# Design review: a nanobody against a bacterial HPt domain-containing protein

The target is an HPt domain-containing protein from bacteria.

Target sequence: MNFKESAENLGLEEDEYLELIDLFVEVGKTDLDKLQSGIDDENAEEVAKAAHSLKGASGNLGLMEFFQIAKKIEEKGRNGQLEGTAEATRALKERLKAVAEFSRSA

Starting nanobody, numbered sequentially along the chain: EVQLVESGGGLVQPGGSLRLSCAASGVTTDTYTMGWFRQAPGKGREFVATHRRILTIGRTNYADSVKGRFTISRDNAGNSVYLQMNSLRAEDTAVYYCLFEEIPLFAENGRTSYWGQGTQVTVSS

Modelled complex:
């Protein structure tokens, strides 16, 4: 993760970027819960919707590995193909935790 | 959709002061830039001052030509920005335009900038 480079690409100071990262972590926890619920309920529409929100937010912040995983889950949800999405969601949860830990040490 | 209402322009003598106001409505985010650009007759639109709001952080920026004379500020209760213009000079004569620019965190909307209709500032003896 390169928060300094991502902040520069957005034209923001690092403290401003970290404020947005903190918000992303807060909202991202909620969206990941919705994503997991959609998977548990076999609700492809809910999966696609939650993944879309995570994709948009991570893309706007330059969190590209997070973005790519969220994009894949969104595509699968839109196609009604939920195989593999539980594993991908676990990967997103691990990455969100890493973002939160890195933000606190910055 | 964001809408901007500008006010506070007018005629003033050199050395005088004016205060411009710009109220934004339809704002759905705490991450945006508001500010002022100006355009003198026969010239391009030039940056004057901005206030960037990122959640609880506010940060100002000024064109070199106005530093120390102009102050941009934001109200705490609404999405309004003000430009206090002191020690006005003839070269400050221009139409002043309010800018609102979104930095959307979770938005999918491609539209990011809004401009006011402009307010005339004339500095003349």
């Amino acid at each position: 993760m390169n928060f300094k480079e991502s902040a520069e690409n957005l034209g923001l100071e690092e403290d401003e970027y970290l404020e947005l990262i903190d918000l992303f972590v807060e909202v991202g926890k909620t969206d990941l819960d919705k994503l997991q619920s959609g998977i548990d309920d076999e609700n492809a529409e809910e999966v696609a919707k939650a993944a879309h929100s995570l994709k948009g937010a991570s893309g706007n912040l330059g969190l590209m590995e997070f973005f790519q995983i969220a994009k894949k889950i969104e595509e699968k949800g839109r196609n009604g193909q939920l195989e593999g999405t539980a594993e991908a969601t676990r990967a997103l949860k691990e990455r969100l935790k890493a973002v939160a830990e890195f933000s606190r040490s910055a | 959709e964001v809408q901007l209402v500008e006010s506070g322009g007018g005629l003033v003598q050199p050395g005088g002061s004016l205060r411009l106001s710009c109220a934004a409505s339809g704002v759905t985010t705490d991450t945006y830039t508001m500010g002022w650009f100006r355009q003198a007759p026969g010239k391009g639109r030039e940056f004057v001052a901005t206030h960037r709001r990122i959640l609880t952080i506010g940060r100002t920026n000024y064109a070199d030509s106005v530093k120390g004379r102009f102050t941009i500020s934001r109200d705490n209760a609404g999405n309004s920005v003000y430009l206090q213009m002191n020690s006005l000079r003839a070269e400050d004569t221009a139409v002043y335009y309010c800018l609102f620019e979104e930095i959307p965190l979770f938005a999918e909307n491609g539209r990011t900038s809004y401009w006011g209709q402009g307010t005339q500032v004339t500095v003349s003896s």

All structures and binding effects described here are computed predictions, not experimental measurements.

## 1. I54Y/L105F

In the I54Y/L105F variant, the binder's predicted hold on the target is far weaker than that of the starting design. Originally, Ile54 in CDR2 rests against target Leu12, Glu16 and Leu20. Leu105 in CDR3 meets target Leu23 and Leu61 and makes a backbone hydrogen bond to Asn60.

The variant cannot be placed reliably on the target, so its contacts are unknown. The larger aromatic rings may crowd the interface, but their effects cannot be separated here. The starting design remains the parent, meaning the best design so far, on which the next variant is built.

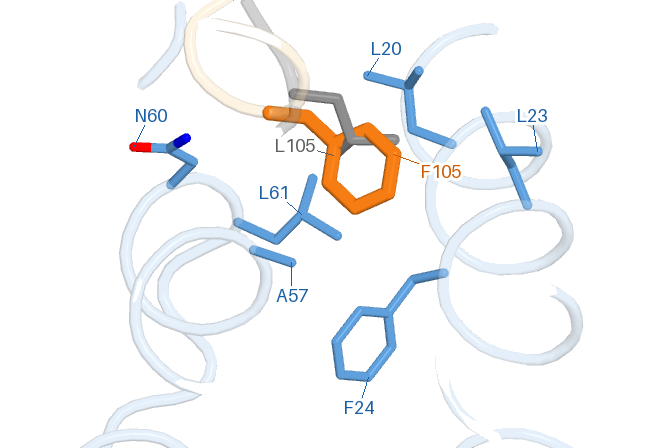
L105F with target Leu20, Leu23, Phe24, Ala57, Asn60 and Leu61, showing the old side chain in gray, the new one in orange and target residues in blue. Here and below, any dashes link polar atoms that lie close in one sampled model; the text follows the consensus of the predictions, so the two can differ.

## 2. L55Y/A107E

L55Y/A107E: predicted binding deteriorates versus the parent. Before the mutations, Leu55 in CDR2 lies against target Glu19, Leu20 and Leu23, while Ala107 in CDR3 only grazes target Asn60.

Again, no dependable bound structure emerges. Tyrosine could be awkward to fit, or the added negative charge could be unfavorable near a target face rich in acidic residues, but both explanations are conjecture. Neither mutation is kept.

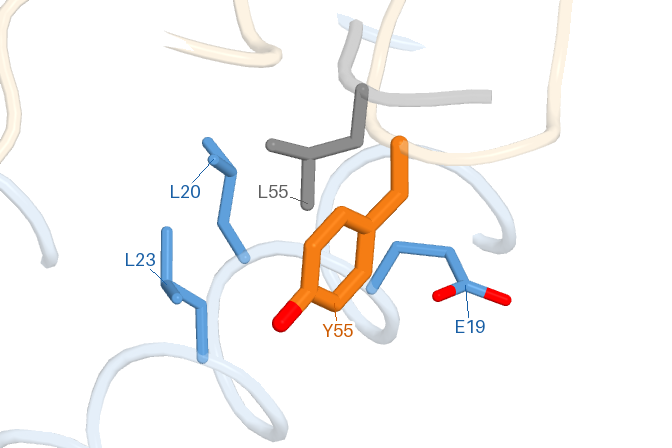
L55Y with target Glu19, Leu20 and Leu23.

## 3. I54V/G110P

If I54V/G110P were made, binding to the target would be expected to improve. Valine, one carbon smaller than isoleucine, keeps CDR2 position 54 against target Glu16 and Leu20 but no longer reaches Leu12. In CDR3, neither Gly110 nor Pro110 makes a lasting target contact. Elsewhere, binder Thr56 gains a hydrogen bond to target Glu19, and binder Glu108 loses its hydrogen bond to target His52.

The smaller side chain may let CDR2 settle more comfortably, and proline may restrain CDR3, so the gain could come from either or both. This variant becomes the parent.

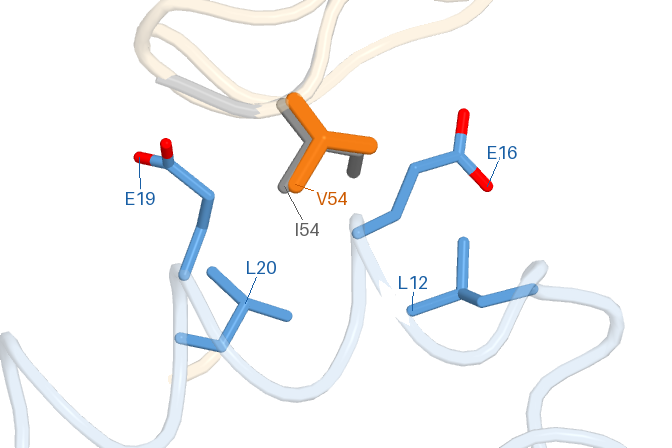
I54V with target Leu12, Glu16, Glu19 and Leu20.

## 4. D30S

In the D30S variant, the binder's modelled hold on the target is essentially unchanged. Position 30 lies in CDR1 and has no consistent contact with the target as aspartate or as serine. Removing a negative charge can help against an acidic surface, but this one is presumably too distant to matter. The parent keeps Asp30.

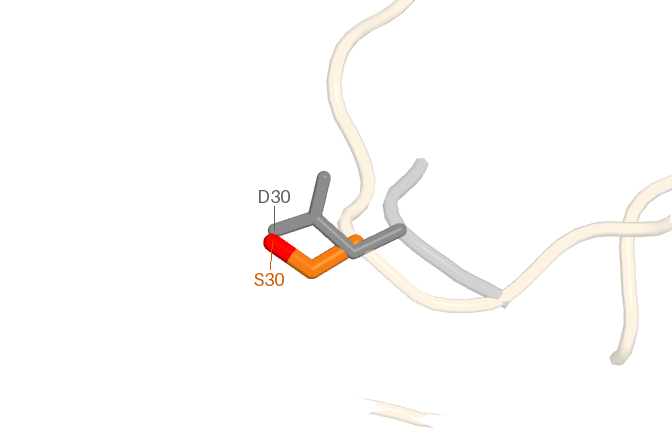
D30S, with no target residue close enough to be drawn.

## 5. L55G/L105A

L55G/L105A: computed binding falls below that of the parent. Binder Leu55 covers target Glu19, Leu20 and Leu23, whereas glycine merely brushes Glu19. Binder Leu105, which in this parent meets target Leu20, Leu23 and Leu61, retains only Leu20 when cut back to alanine, and its backbone hydrogen bond to target Asn60 disappears.

Less buried hydrophobic surface is a plausible cause, although this variant does not show which truncation matters more. Both leucines stay.

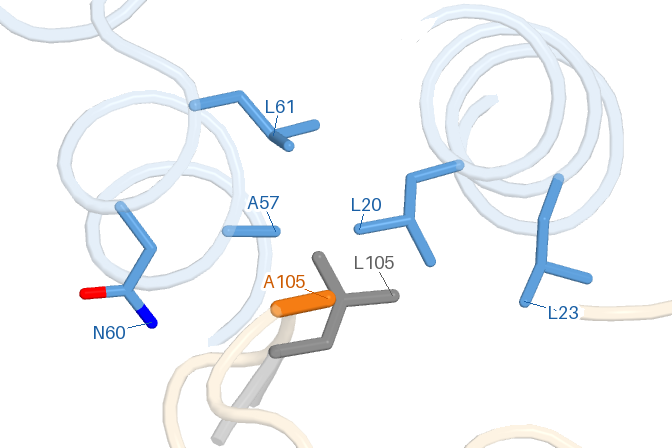
L105A with target Leu20, Leu23, Ala57, Asn60 and Leu61.

## 6. P104N

If P104N were made, binding would probably be improved, according to the prediction. The CDR3 residue itself does little at the interface, since proline and asparagine both just skim target Asn60. The differences appear elsewhere: binder Thr56 adds a backbone hydrogen bond and packing with target Glu19, and binder Pro110 now leans on target Asn60.

Proline restricts backbone geometry, so replacing it may let the loop, and with it the nanobody, sit differently. The benefit appears to be indirect. P104N is carried forward with I54V/G110P.

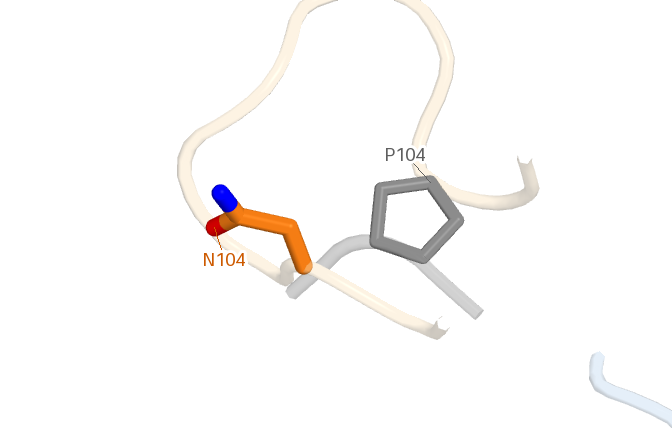
P104N, with no target residue near enough to be shown.

## 7. T112Y

In the T112Y variant, the predicted hold on the target stays about the same. Thr112 in CDR3 has no persistent target contact, and the much larger tyrosine finds none either. Extra aromatic surface seems to offer nothing where it has no partner, and the mutation is not adopted.

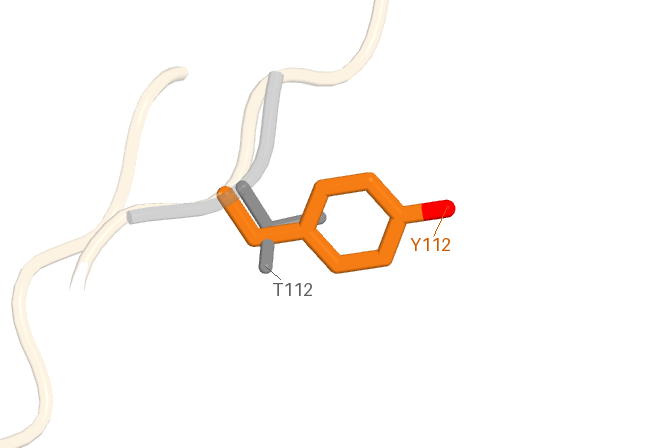
T112Y, with no target residue within drawing distance.

## 8. L105Y

L105Y: modelled binding holds steady versus the parent. Like the leucine it replaces, binder Tyr105 sits against target Leu20 and Leu61 and makes a backbone hydrogen bond to Asn60, and it adds packing against that asparagine. Binder Arg52 gains a hydrogen bond to the backbone of target Gly11, and binder Phe106 picks up target Leu23 and Phe24. Meanwhile, binder Ile103 loses touch with target Leu12.

Position 105 can evidently accommodate a ring, but the added contacts bring no clear advantage. The parent keeps Leu105.

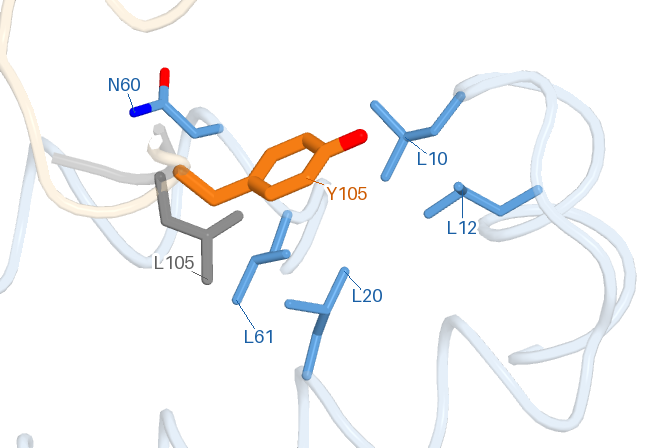
L105Y with target Leu10, Leu12, Leu20, Asn60 and Leu61.

## 9. V54Y

If V54Y were made, binding would be expected to suffer severely. Binder Tyr54 preserves the valine's contacts with target Glu16 and Leu20 and also reaches Leu12. Its CDR2 neighbors give ground, however: Leu55 loses target Leu20, and Thr56 no longer nestles against target Glu19.

The ring probably acts as a wedge, touching more of the target itself while displacing the rest of the loop. This suggests that Tyr54 also contributes to the drop in variant 1, without ruling out a role for L105F. Val54 is retained.

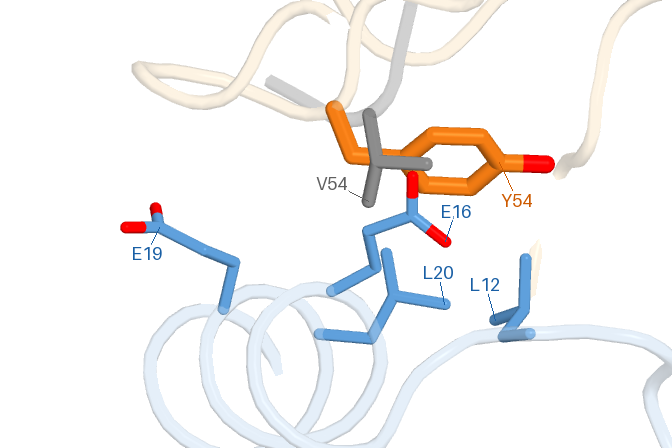
V54Y with target Leu12, Glu16, Glu19 and Leu20.

## 10. I103F

In the I103F variant, the binder's computed hold on the target is far stronger. Ile103 in CDR3 contacts target Leu12, whereas Phe103 lies against target Leu10 and Leu20. Binder Phe106 also gains packing against target Leu23 and Phe24.

The longer, flat side chain appears to span the helical leucines and bury nonpolar surface that isoleucine misses. The same Phe106 contacts arise in variant 8 without a net benefit, which points to the packing of Phe103 itself as the likelier cause. I103F joins the parent.

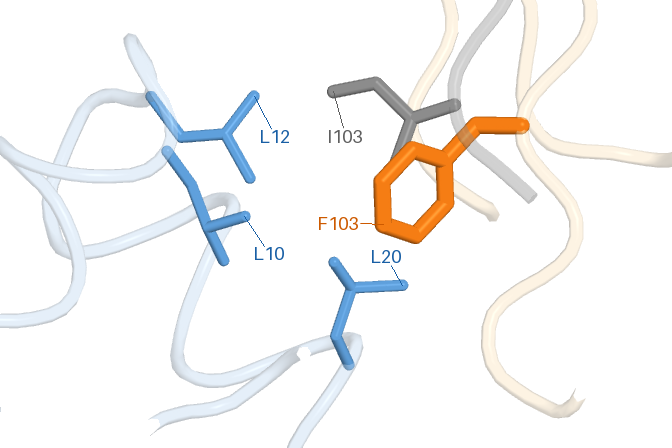
I103F with target Leu10, Leu12 and Leu20.

## 11. L55G

L55G: predicted binding stays level with the parent. Removing this CDR2 side chain gives up packing with target Glu19, Leu20 and Leu23, leaving only a faint touch on Glu19. Binder Thr56 also loses its backbone hydrogen bond and packing with target Glu19, although its side-chain hydrogen bond survives.

The contacts do not explain why these losses cost so little. The result hints that L105A is the more damaging half of variant 5, but that variant lacks Phe103 and Asn104, which may compensate here. Leu55 stays in the parent.

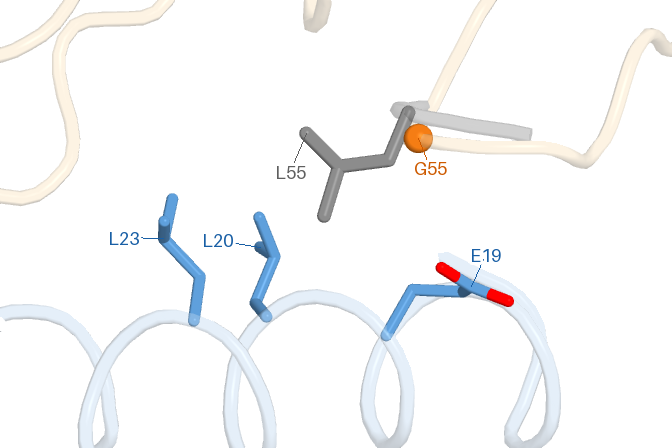
L55G with target Glu19, Leu20 and Leu23.

## 12. F106W/A107L

If F106W/A107L were made, predicted binding would be largely untouched. Phe106 in CDR3 occupies a hydrophobic patch formed by target Leu23, Phe24, Val27 and Ala57. Tryptophan covers much the same patch, trading Phe24 for Ser53.

Binder position 107 hydrogen-bonds to target Asn60 through its backbone, which leucine does just as alanine does. The main interactions are thus preserved, and that may be why the added bulk makes little difference. Neither mutation is carried forward.

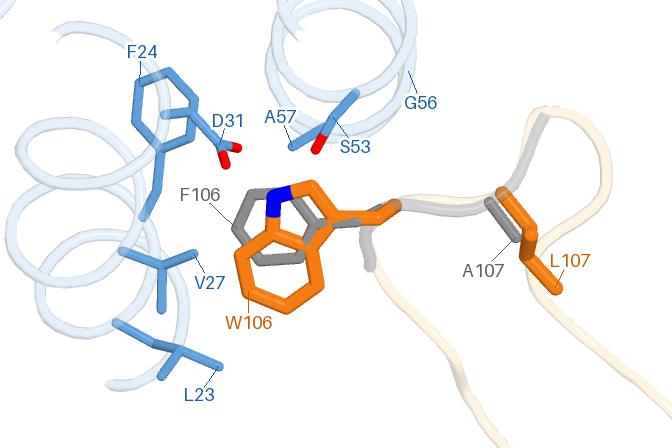
F106W/A107L with target Leu23, Phe24, Val27, Asp31, Ser53, Gly56 and Ala57.

## 13. T56Y/P110L

In the T56Y/P110L variant, the modelled hold on the target is weaker. Thr56 in CDR2 fits against target Glu19 and hydrogen-bonds to it through both side chain and backbone, while Tyr56 hardly meets it. In CDR3, Leu110 maintains the proline's contact with target Asn60. Binder Leu55 loses target Leu20, and binder Ala107 loses its backbone hydrogen bond to target Asn60.

Tyrosine probably holds its hydroxyl too far out to stand in for threonine, and losing proline may loosen CDR3. Both loops shed contacts, so the decline cannot be assigned to either mutation alone. The parent is unchanged.

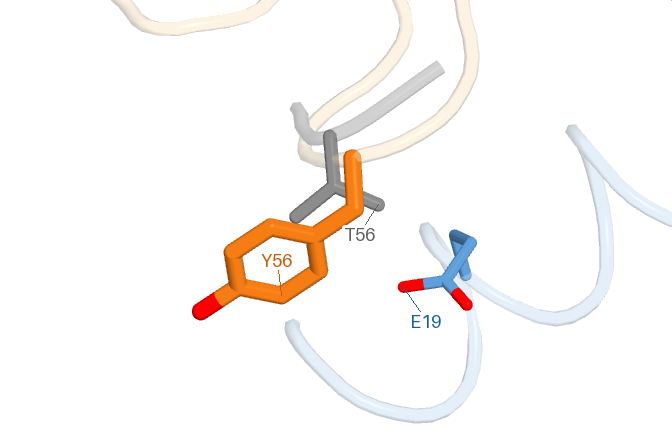
T56Y with target Glu19.

## 14. L55A/F103W

L55A/F103W: computed binding deteriorates sharply versus the parent. Binder Ala55 still meets target Glu19 but falls short of Leu20 and Leu23. Binder Trp103 contacts target Leu10 and Leu20, just as phenylalanine does. Binder Thr56 loses its packing and all its hydrogen bonding with target Glu19.

Since this parent tolerates glycine at position 55, shortening the leucine seems an insufficient explanation. The larger indole at 103 may shift the binder and pull CDR2 away, but this variant does not isolate F103W, so that remains an inference. Both mutations are set aside.

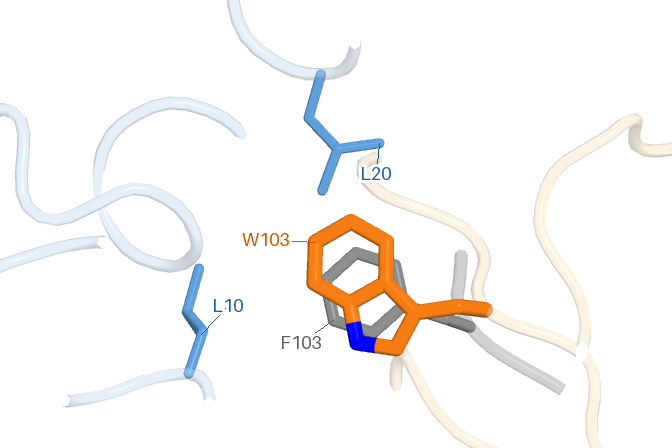
F103W with target Leu10 and Leu20.

## 15. L55I

If L55I were made, binding would be expected to remain much as it is. Binder Ile55 rests against target Glu19, Leu20 and Leu23, the same partners that leucine has. Moving the branch point preserves size and hydrophobicity, and the result fits the tolerance already seen with glycine. The parent keeps Leu55.

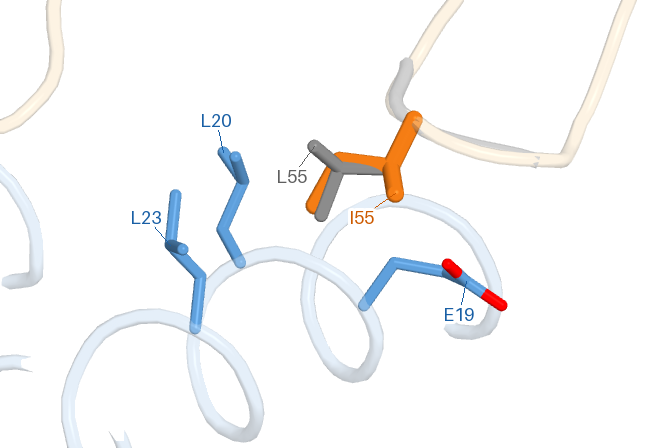
L55I with target Glu19, Leu20 and Leu23.

## 16. T56I/F103L

In the T56I/F103L variant, the binder's predicted hold on the target is weaker. Binder Ile56 still lies against target Glu19, but it has no hydroxyl, and the backbone hydrogen bond is lost along with the side-chain one. Binder Leu103 only grazes target Leu12 and Leu20, where phenylalanine sits firmly against Leu10 and Leu20.

The loss of either the polar attachment in CDR2 or the aromatic packing in CDR3 could account for the decline. Neither mutation is kept.

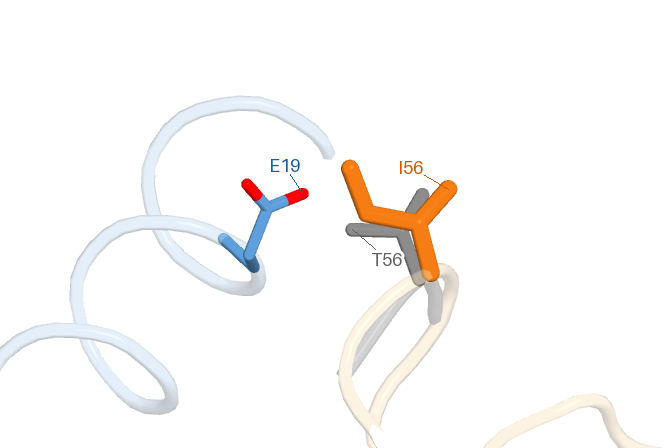
T56I with target Glu19.

## The resulting design

The best design overall is variant 10, which carries I54V/I103F/P104N/G110P. It is predicted to bind far better than the starting nanobody, and its interface is modelled with confidence.

Final sequence: EVQLVESGGGLVQPGGSLRLSCAASGVTTDTYTMGWFRQAPGKGREFVATHRRVLTIGRTNYADSVKGRFTISRDNAGNSVYLQMNSLRAEDTAVYYCLFEEFNLFAENPRTSYWGQGTQVTVSS

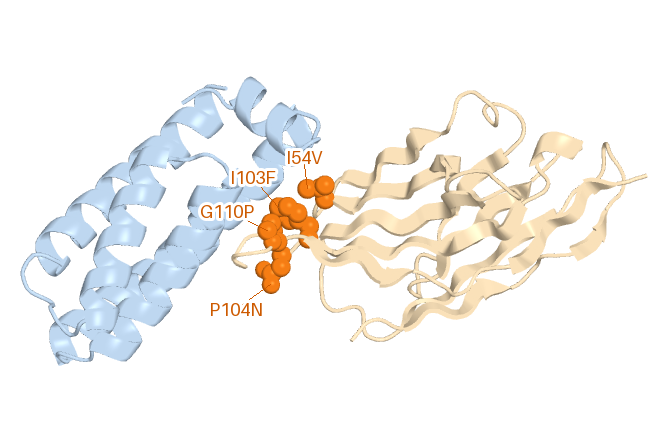
The whole final complex, with the target in pale blue, the binder in pale orange and the side chains that differ from the start as orange spheres.

## What this target wants from a binder

The predictions favor a CDR3 that covers the target's hydrophobic helical surface. The clearest gain comes from phenylalanine at binder position 103, against target Leu10 and Leu20. Binder Leu105 and Phe106 extend the coverage over target Leu23, Phe24, Val27, Ala57 and Leu61. Large side chains suit both positions, with tyrosine tolerated at 105 and tryptophan, alongside A107L, at 106. Target Asn60 is held by the backbone of binder residues 105 and 107 and by packing from Pro110. At binder position 104, asparagine is favored over proline, probably through loop shape.

In CDR2, the predictions favor a compact hydrophobic residue such as valine at 54, and they are consistent with a small hydrogen-bond donor such as threonine at 56, facing target Glu19. Binder Arg52 forms a salt bridge with target Glu16, binder Arg59 pairs with target Asp15 and Glu16, and binder Ile57 lies along the same acidic stretch. These last positions are never varied, so the case for keeping them rests on contacts alone. Binder position 55 accepts leucine, isoleucine or glycine in the final design, and the mutations at 30 and 112, which lack steady target contacts, change little.

The clearest thing to avoid is tyrosine at binder position 54. Variants that replace Phe103 with tryptophan or leucine, replace Thr56, shorten Leu105 to alanine or carry L55Y/A107E also have weaker predicted binding, though each of those cautions comes from paired mutations.